Designing a Minibinder Against a Deazaflavin-Dependent Oxidoreductase

The target is a deazaflavin-dependent oxidoreductase of the nitroreductase family, from Actinomycetes.

Target sequence: MGKIDFLAYNKPIIEEFRANNGVVGGDYEGKPLALITTKGAKSGKDRVSPVSYINDGDRVVIAATNAGLDYHPQWFNNLQANPVLTVEVLGERYEARATELEGEERTRLWADLVASNKLLGRYESKTTRRIPVLVLERTVTSERRTA

Starting binder, 93 residues: GDDDEDIILLKDMAIAIAQEIYDKDDDLDEDDIKKLLNKLQEALNEFVNLDIDFKGIEDPTYKISIEVERVSSKELRIKITVGNFVMEFTLTF

The two are predicted to dock like this:
């Protein structure tokens, strides 16, 4: 049977990401990838999602493209319920707060995301939904707890 | 884009829909699932209707389909094919 379990599709990606300092080969070769962990809006369960990203100074920028579908991905809905998340990039792991960008800043950083991964522009062309673009900033309250 | 990018796009849409359906978080009922599958079908129809040369369906890399089978009053089996990529799963309501 040529069946692919969806959980089996993402799990190898996440495992390789974590074992290889945020670098994943195959379909992701040469593409900047982050893992975000959000809390399910109703279940409260942790949900790990691979997403394309760019850096804007010390901030990470992502977009809720959902492959061009006309509804938001669940991780975006989760962030609207609780904007605090875990971010993993290039072997670093930290707590952040997500803020949706608007206006000229949103327009500029969306263009930068598409320049980094042109498939995002193709996703946008498939929908009339305005794609949310978010900045992820380390939280001040995420201080290390050390002795 | 070229045909390879279009196939990647459709594969990504199938994965995104499967993600929403599989994760459902107790929020998606059967009507929500129908809407998601209809959206994917609309995207596939637009792709095919743009006459991207699929007359060579003899080459499995260009096979594109969504198959839905009702197994019982509370169970759907869904198979999504995009070229050689096949995703198959079952939902219980």
């Amino acid at each position: 049977m040529g069946k692919i379990d969806f959980l089996a599709y993402n799990k190898p990606i996440i495992e390789e990401f974590r074992a290889n300092n945020g670098v994943v080969g195959g379909d992701y070769e040469g593409k900047p990838l982050a893992l975000i962990t959000t809390k399910g809006a109703k279940s409260g369960k942790d949900r790990v999602s691979p997403v394309s990203y760019i850096n804007d100074g010390d901030r990470v920028v992502i977009a809720a493209t959902n492959a061009g579908l006309d509804y938001h991905p669940q991780w975006f809905n989760n962030l609207q319920a609780n904007p605090v998340l875990t971010v993993e990039v290039l072997g670093e792991r930290y707590e952040a707060r997500a803020t949706e960008l608007e206006g000229e800043e949103r327009t500029r950083l969306w263009a930068d995301l598409v320049a980094s991964n042109k498939l995002l522009g193709r996703y946008e062309s498939k929908t009339t939904r305005r794609i949310p673009v978010l900045v992820l900033e380390r939280t001040v309250t995420s201080e290390r707890r050390t002795a | 884009g070229d045909d390879d990018e279009d196939i990647i796009l459709l594969k990504d849409m199938a994965i995104a829909i499967a993600q929403e359906i599989y994760d459902k978080d107790d929020d998606l009922d059967e009507d929500d699932i129908k809407k998601l599958l209809n959206k994917l079908q609309e995207a596939l129809n637009e792709f095919v209707n743009l006459d991207i040369d699929f007359k060579g369906i003899e080459d499995p890399t260009y096979k594109i389909s969504i198959e839905v089978e009702r197994v019982s009053s509370k169970e759907l089996r869904i198979k999504i094919t995009v070229g050689n990529f096949v995703m198959e799963f079952t939902l219980t309501f």

The site includes the target's helical residues F6, L7 and Y9, the region around K42 and R47, a loop containing A67, L69 and Y71, and a helix bearing L119, R122 and Y123. The starting binder meets it mainly through helix 1.

All structures and binding effects here are computed estimates that no experiment has tested. Each step edits the best design so far, called the template, and is compared with it. Edited positions always belong to the binder.

Step 1. What follows from E to D at position 5, L to I at 36 and F to I at 89? E5 forms salt bridges with target K118 and R122, L36 grazes target Y71, and F89 has no steady contact. Prediction: Affinity is essentially unchanged, and the template stays. The shorter D5 hardly reaches either partner, and neither isoleucine holds a contact, suggesting that those salt bridges contribute little.

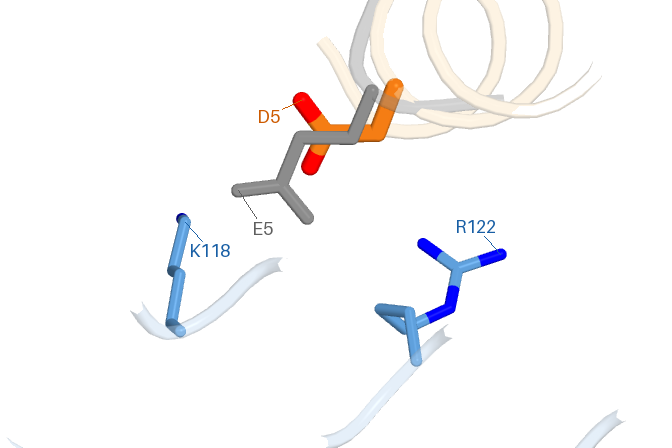
E to D at position 5 near target K118 and R122, with the old side chain gray, the new one orange and target residues blue. Dashes in these pictures mark polar contacts in a single prediction; a bond that most other predictions lack is treated as absent in the text.

Step 2. How does the binder fare with D to E at position 6 and A to S at 16? D6 pairs with target R122, while A16 lightly touches target N66, A67 and L69. Prediction: The modelled interface holds level, so neither edit is kept. E6 retains the salt bridge and S16 the same light contacts, probably because charge and size change so little.

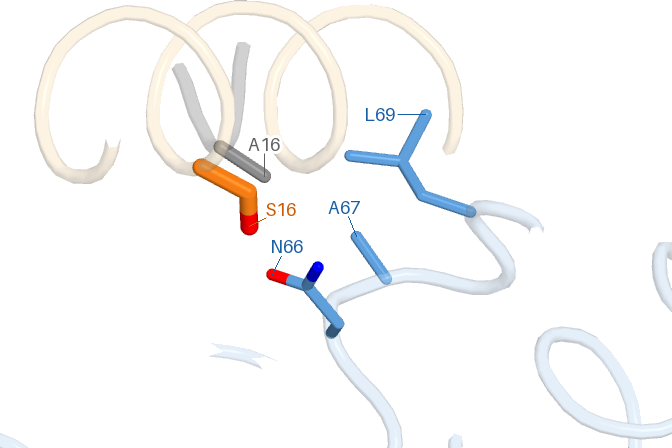
A to S at position 16, with target N66, A67 and L69.

Step 3. What is the effect of M to L at position 13 with A to G at 18? M13 rests against target A67 and L69, and A18 against target F6. Prediction: The effect is neutral, and the template stands. L13 keeps only L69, and G18, lacking a methyl group, just brushes F6. These small losses of packing appear tolerable.

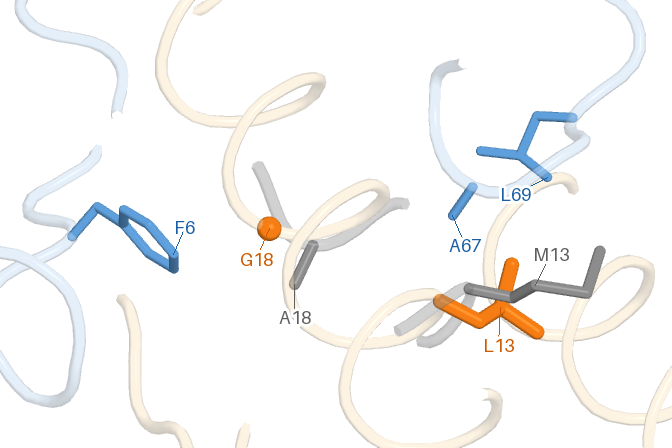
M to L at position 13 and A to G at 18, with target F6, A67 and L69.

Step 4. What about A to L at position 16 alone? The alanine sits in helix 1, just touching target N66, A67 and L69. Prediction: The design is less likely to bind, by the model, and is dropped. It has no reliable placement on the target. Since serine was tolerated, the likely explanation is that leucine is too large for the space beside this loop.

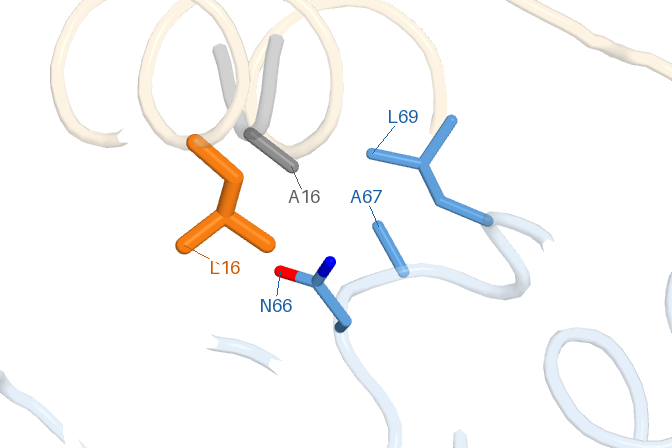
A to L at position 16, with target N66, A67 and L69.

Step 5. What comes of I to V at position 15 and Y to V at 22? I15 lies against target Y9, and Y22 against target F6 and L7. Prediction: Expected affinity stays about the same, and the template is retained. V15 touches both F6 and Y9, while V22 preserves the tyrosine's partners. Smaller nonpolar side chains seem sufficient for this hydrophobic patch.

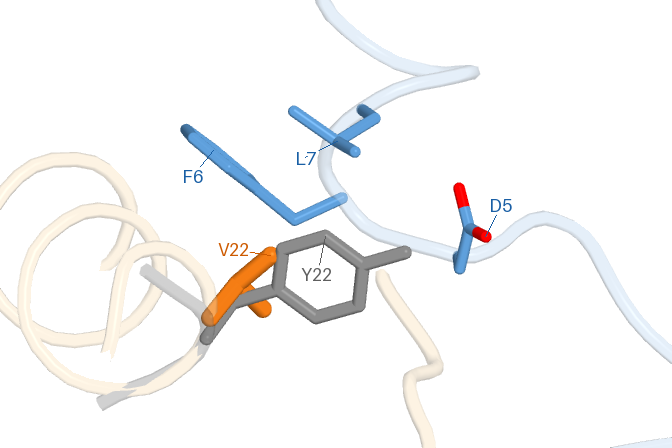
Y to V at position 22, with target D5, F6 and L7.

Step 6. How does the model respond to A to Y at position 16 and D to N at 25? A16 skims target N66, A67 and L69, and D25 forms a salt bridge with target R47. Prediction: The pair is predicted to weaken binding and is discarded. No dependable bound arrangement emerges. Crowding at 16 would agree with step 4, but removing the charge at 25 may also contribute.

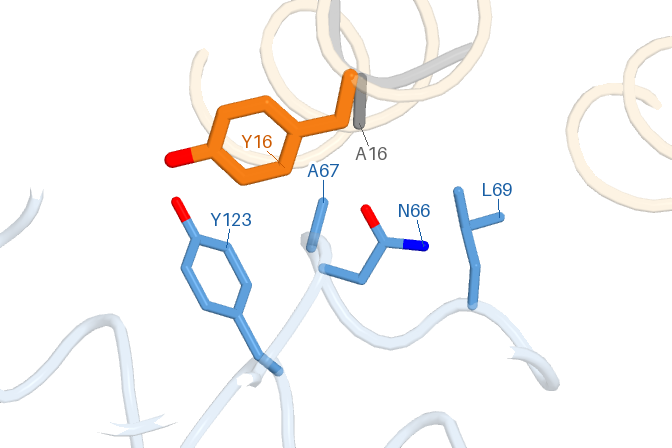
A to Y at position 16, with target N66, A67, L69 and Y123.

Step 7. What does L to V at position 91 do? This leucine, in strand 3, makes no steady contact with the target. Prediction: Predicted affinity rises, and V91 enters the template. The valine makes no steady contact either, so the interface does not explain the gain. Valine's preference for strands might help the binder's own fold.

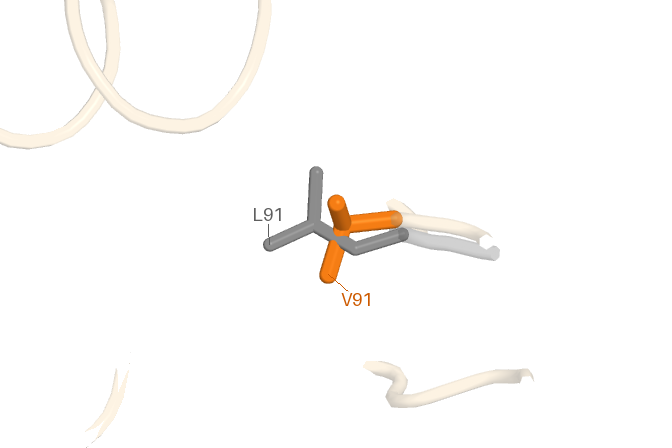
L to V at position 91, with the old binder laid onto the new pose and no target residue near enough to draw.

Step 8. What happens with E to M at position 20 and P to L at 60? E20 lies against target Y71 and Q74, while P60 is in a loop with no steady target contact. Prediction: The modelled interface improves greatly, and both edits are carried forward. M20 packs against Y71, and L60 stays off the target. Binder helix 2 also engages: D32 packs against and hydrogen-bonds to Y71, and L36 meets target L69, although binder D27 loses its packing on target K42. Methionine plausibly suits the aromatic ring better than a charged group does, but neither edit is tested alone.

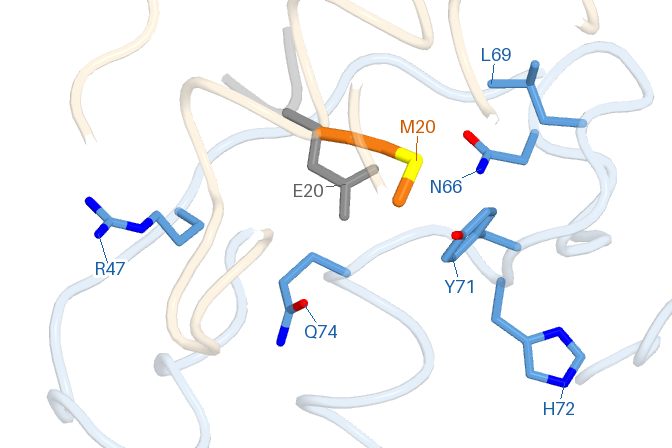
E to M at position 20, with target R47, N66, L69, Y71, H72 and Q74.

Step 9. Where do E to R at position 5 and D to E at 23 lead? E5 pairs with target K118 and R122, and D23 rests against target R47 and Q74. Prediction: There is no clear change in modelled binding, and neither edit is adopted. R5 touches target L119 but brings positive charge near R122. E23 keeps Q74 and hydrogen-bonds to R47 through the backbone, while binder F85 and M87 lose target Y9. Tolerating a charge reversal again suggests that position 5 need not be acidic.

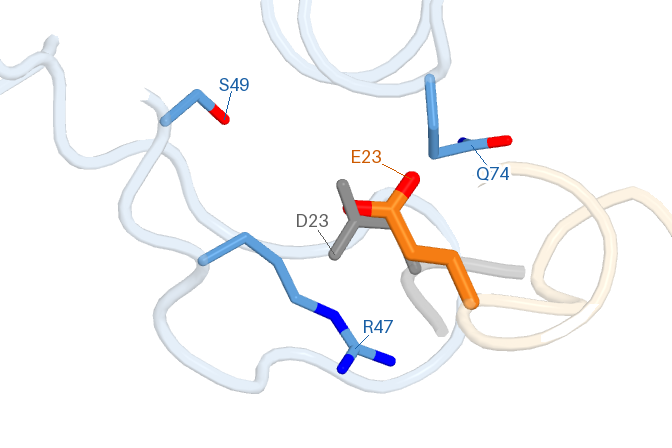
D to E at position 23, with target R47, S49 and Q74.

Step 10. What results from D to P at position 23 and M to F at 87? D23, in helix 1, contacts target R47 and Q74, and M87 contacts target Y9. Prediction: Predicted affinity falls sharply, and the template stays. The binder shifts, leaving P23 hardly touching R47, though F87 still meets Y9. Binder D27 regains target K42, but binder D25 loses target G40, A41 and K42. Proline lacks a backbone hydrogen-bond donor and may distort the helix end and following loop, although the edit at 87 could share responsibility.

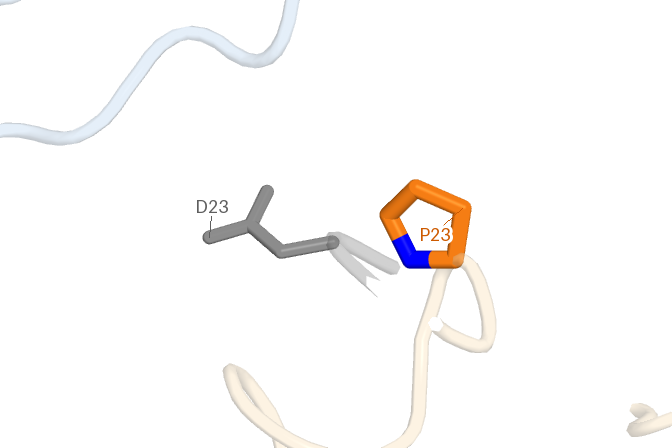
D to P at position 23, with the old binder laid onto the new pose and no target residue near enough to draw.

Step 11. What is expected from E to P at position 5, K to R at 35 and F to K at 47? E5 bridges to target K118 and R122, K35 grazes target Y71, and F47 has no steady contact. Prediction: The predicted effect is positive, and all three join the template. P5 packs against R122, R35 packs against Y71, and K47 remains off the target. Proline often fits the start of a helix, and arginine's flat end suits aromatic rings, but the contributions cannot be separated.

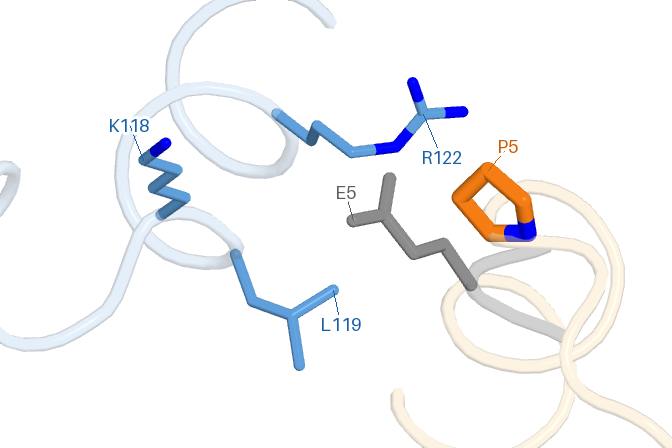
E to P at position 5, with target K118, L119 and R122.

Step 12. How do M to Q at position 13 and V to E at 86 play out? M13 touches target A67, while V86 packs against target K3 and shares a backbone hydrogen bond with target I4. Prediction: The modelled interface deteriorates severely, and both are rejected. Q13 hydrogen-bonds to the A67 backbone and touches A67 and L69, but E86 holds no contact. Binder D32 and L36 also lose target Y71 and L69, respectively. Losing both strand and helix 2 contacts may explain the drop, without singling out either edit.

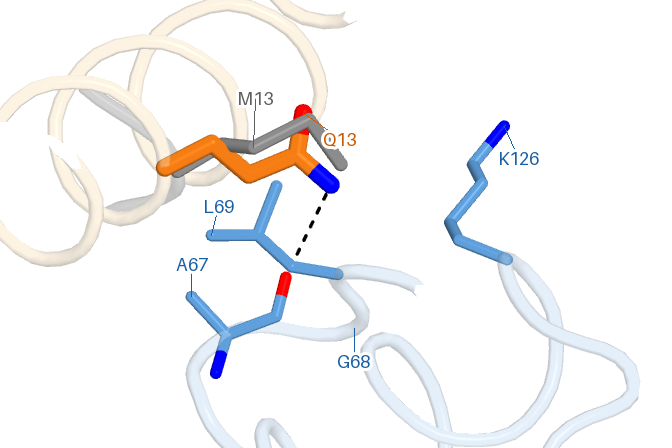
M to Q at position 13, with target A67, G68, L69 and K126.

Step 13. What follows from L to Q at position 9, A to E at 16 and Y to L at 22? L9 lies against target R122, Y123 and K126, A16 against target N66, and Y22 against target F6. Prediction: The design is far less likely to bind, by the model, and is set aside. Its position on the target is uncertain. Enlarging position 16 again is a plausible cause, as is making position 9 polar. The edit at 22 seems less suspect, since valine was tolerated there.

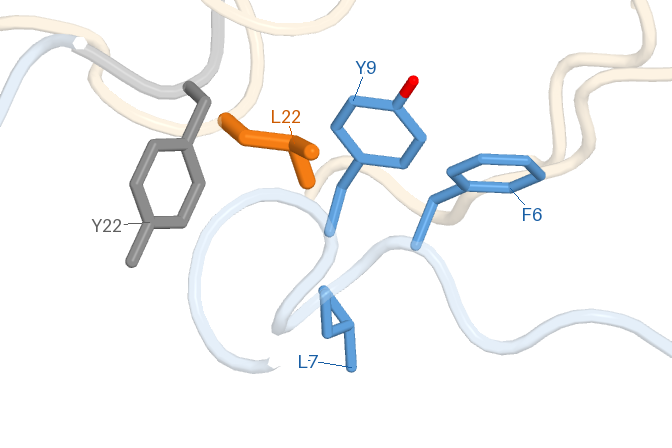
Y to L at position 22, with target F6, L7 and Y9.

Step 14. What is the effect of I to A at position 21 and F to E at 54? Neither residue, in helices 1 and 2 respectively, steadily touches the target. Prediction: The pair is predicted to strengthen binding and is carried forward. Both positions remain off the target, but binder L28 now packs against target Y71. The benefit is presumably indirect, perhaps from a change in how the helices and their connecting loop settle.

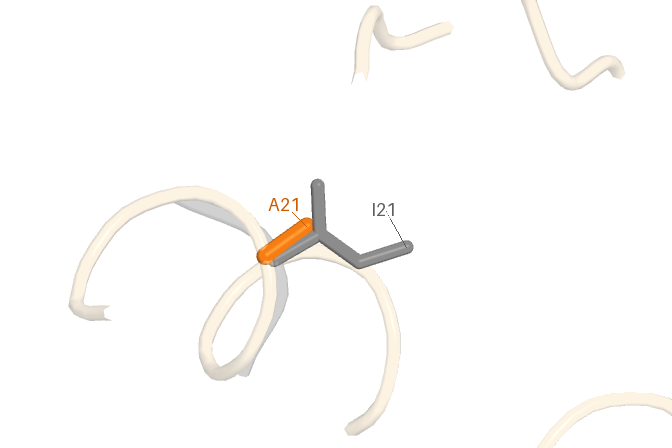
I to A at position 21, with no target residue near enough to draw.

Step 15. What happens when M to Q at position 13 comes with K to N at 55? M13 now touches target A67 and K126, and K55 has no steady contact. Prediction: Computed affinity holds steady, as does the template. Q13 again bonds to the A67 backbone and touches A67 and L69, while N55 stays clear. Binder A16 gains target L69, but binder K39 loses L69 and K126, and binder E46 loses its salt bridge to K126. Gains and losses may cancel, and glutamine at 13 is evidently not always harmful.

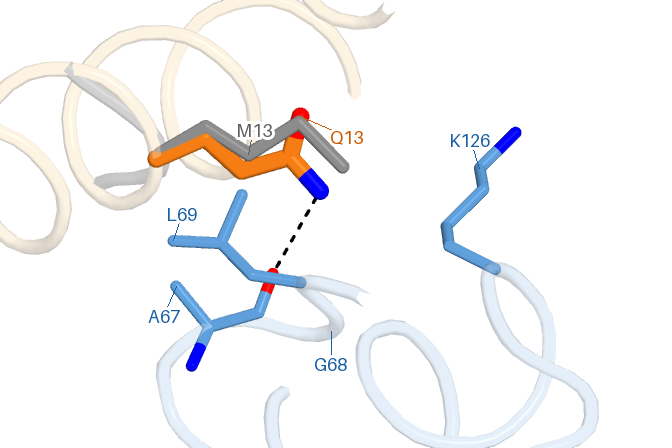
M to Q at position 13, with target A67, G68, L69 and K126.

Step 16. What about E to D at position 46 with V to E at 86? E46 forms a salt bridge with target K126, while V86 has no steady contact in this template. Prediction: The effect is negligible, and neither edit is kept. The shorter D46 hardly reaches K126, and E86 brushes target G2, K3 and I4. Unlike in step 12, valine has no contact to lose, so that earlier drop may depend on the template or on combining the edits.

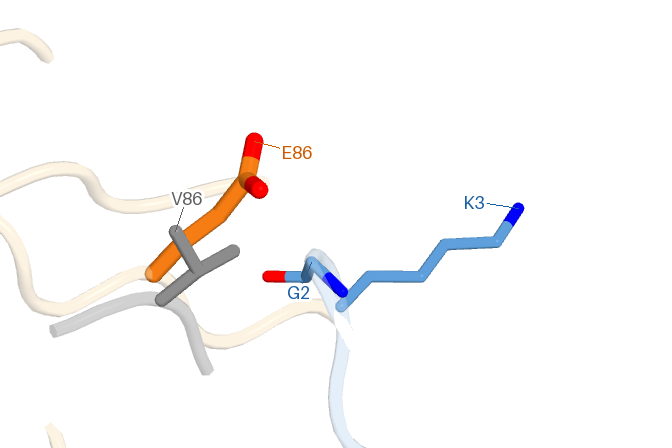
V to E at position 86, with target G2 and K3.

Step 17. How does the binder fare with L to F at position 9 and D to V at 12? L9 contacts target R122, Y123 and K126, and D12 packs against and hydrogen-bonds to Y123. Prediction: The predicted effect is negative, and the template stays. F9 adds target L119, but V12 only skims target A67 and Y123. Binder I15, D23 and D25 gain contacts, while P5, M13 and D25 each lose one. Valine's side chain cannot hydrogen-bond to the tyrosine, a likely cost, though the edit is not isolated.

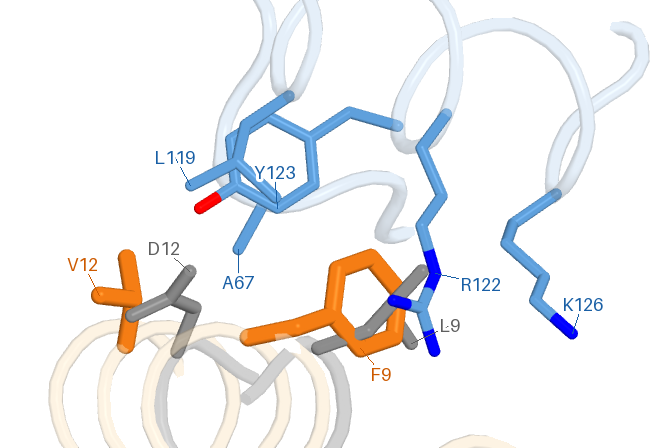
L to F at position 9 and D to V at 12, with target A67, L119, R122, Y123 and K126.

Step 18. What comes of P to W at position 5 and L to W at 9? P5 touches target R122, and L9 touches target R122, Y123 and K126. Prediction: The modelled interface is about as good as before, and the template is unchanged. W5 covers target L119 and R122, while W9 keeps Y123 and K126 and hydrogen-bonds to the target's A67 backbone. Binder K39 gains a bond to the target's G68 backbone, but binder D6 and M13 lose contacts. There seems to be room for large rings here, without net benefit.

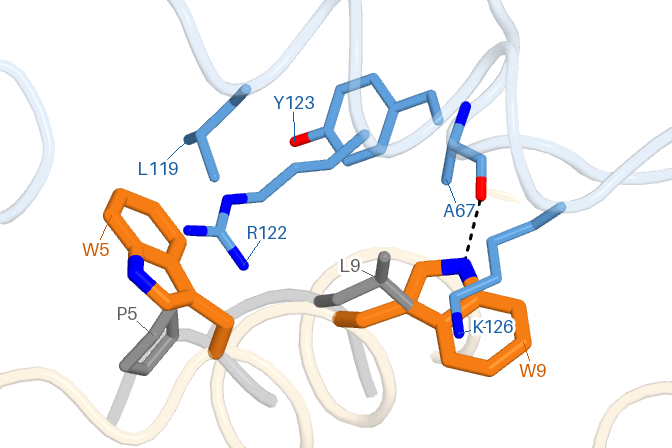
P to W at position 5 and L to W at 9, with target A67, L119, R122, Y123 and K126.

The best design overall comes from step 14 and carries the edits of steps 7, 8, 11 and 14: P5, M20, A21, R35, K47, E54, L60 and V91. It is predicted to bind far better than the start, with a confidently modelled interface.

Final binder: GDDDPDIILLKDMAIAIAQMAYDKDDDLDEDDIKRLLNKLQEALNEKVNLDIDEKGIEDLTYKISIEVERVSSKELRIKITVGNFVMEFTVTF

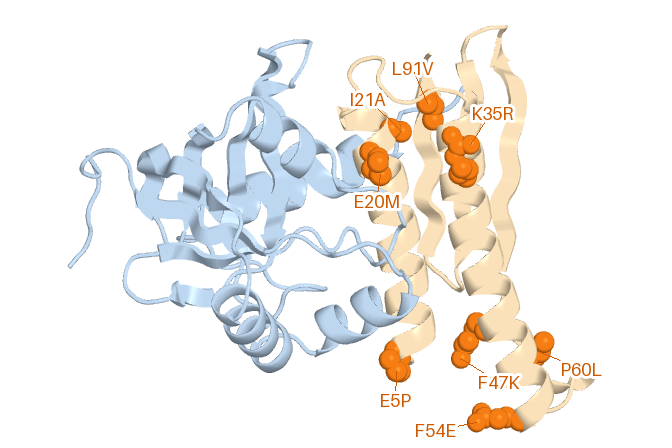
The final complex, with the target pale blue, the binder pale orange and side chains that differ from the start shown as orange spheres.

What does this target want from a binder? The predictions favor a helix with nonpolar side chains at 15, 18 and 22 against target F6, L7 and Y9, supported by binder F85 and M87. They favor hydrophobic residues at 8 and 9 against target L119, R122 and Y123, with a hydrogen-bonding partner for Y123 at 12. The best design surrounds target Y71 with binder M20, L28, D32, R35 and L36, and its D25 bonds to target A41, K42, S43 and R47. Position 16 appears to need a small residue, alanine or serine, whereas 5 and 13 are more permissive.

The predictions argue against larger residues at 16 and, less certainly because other edits came with them, against proline at 23, glutamine at 9, valine at 12 and losing the charge at 25. They also favor attention to positions that never steadily touch the target, such as 91 and the pair 21 and 54.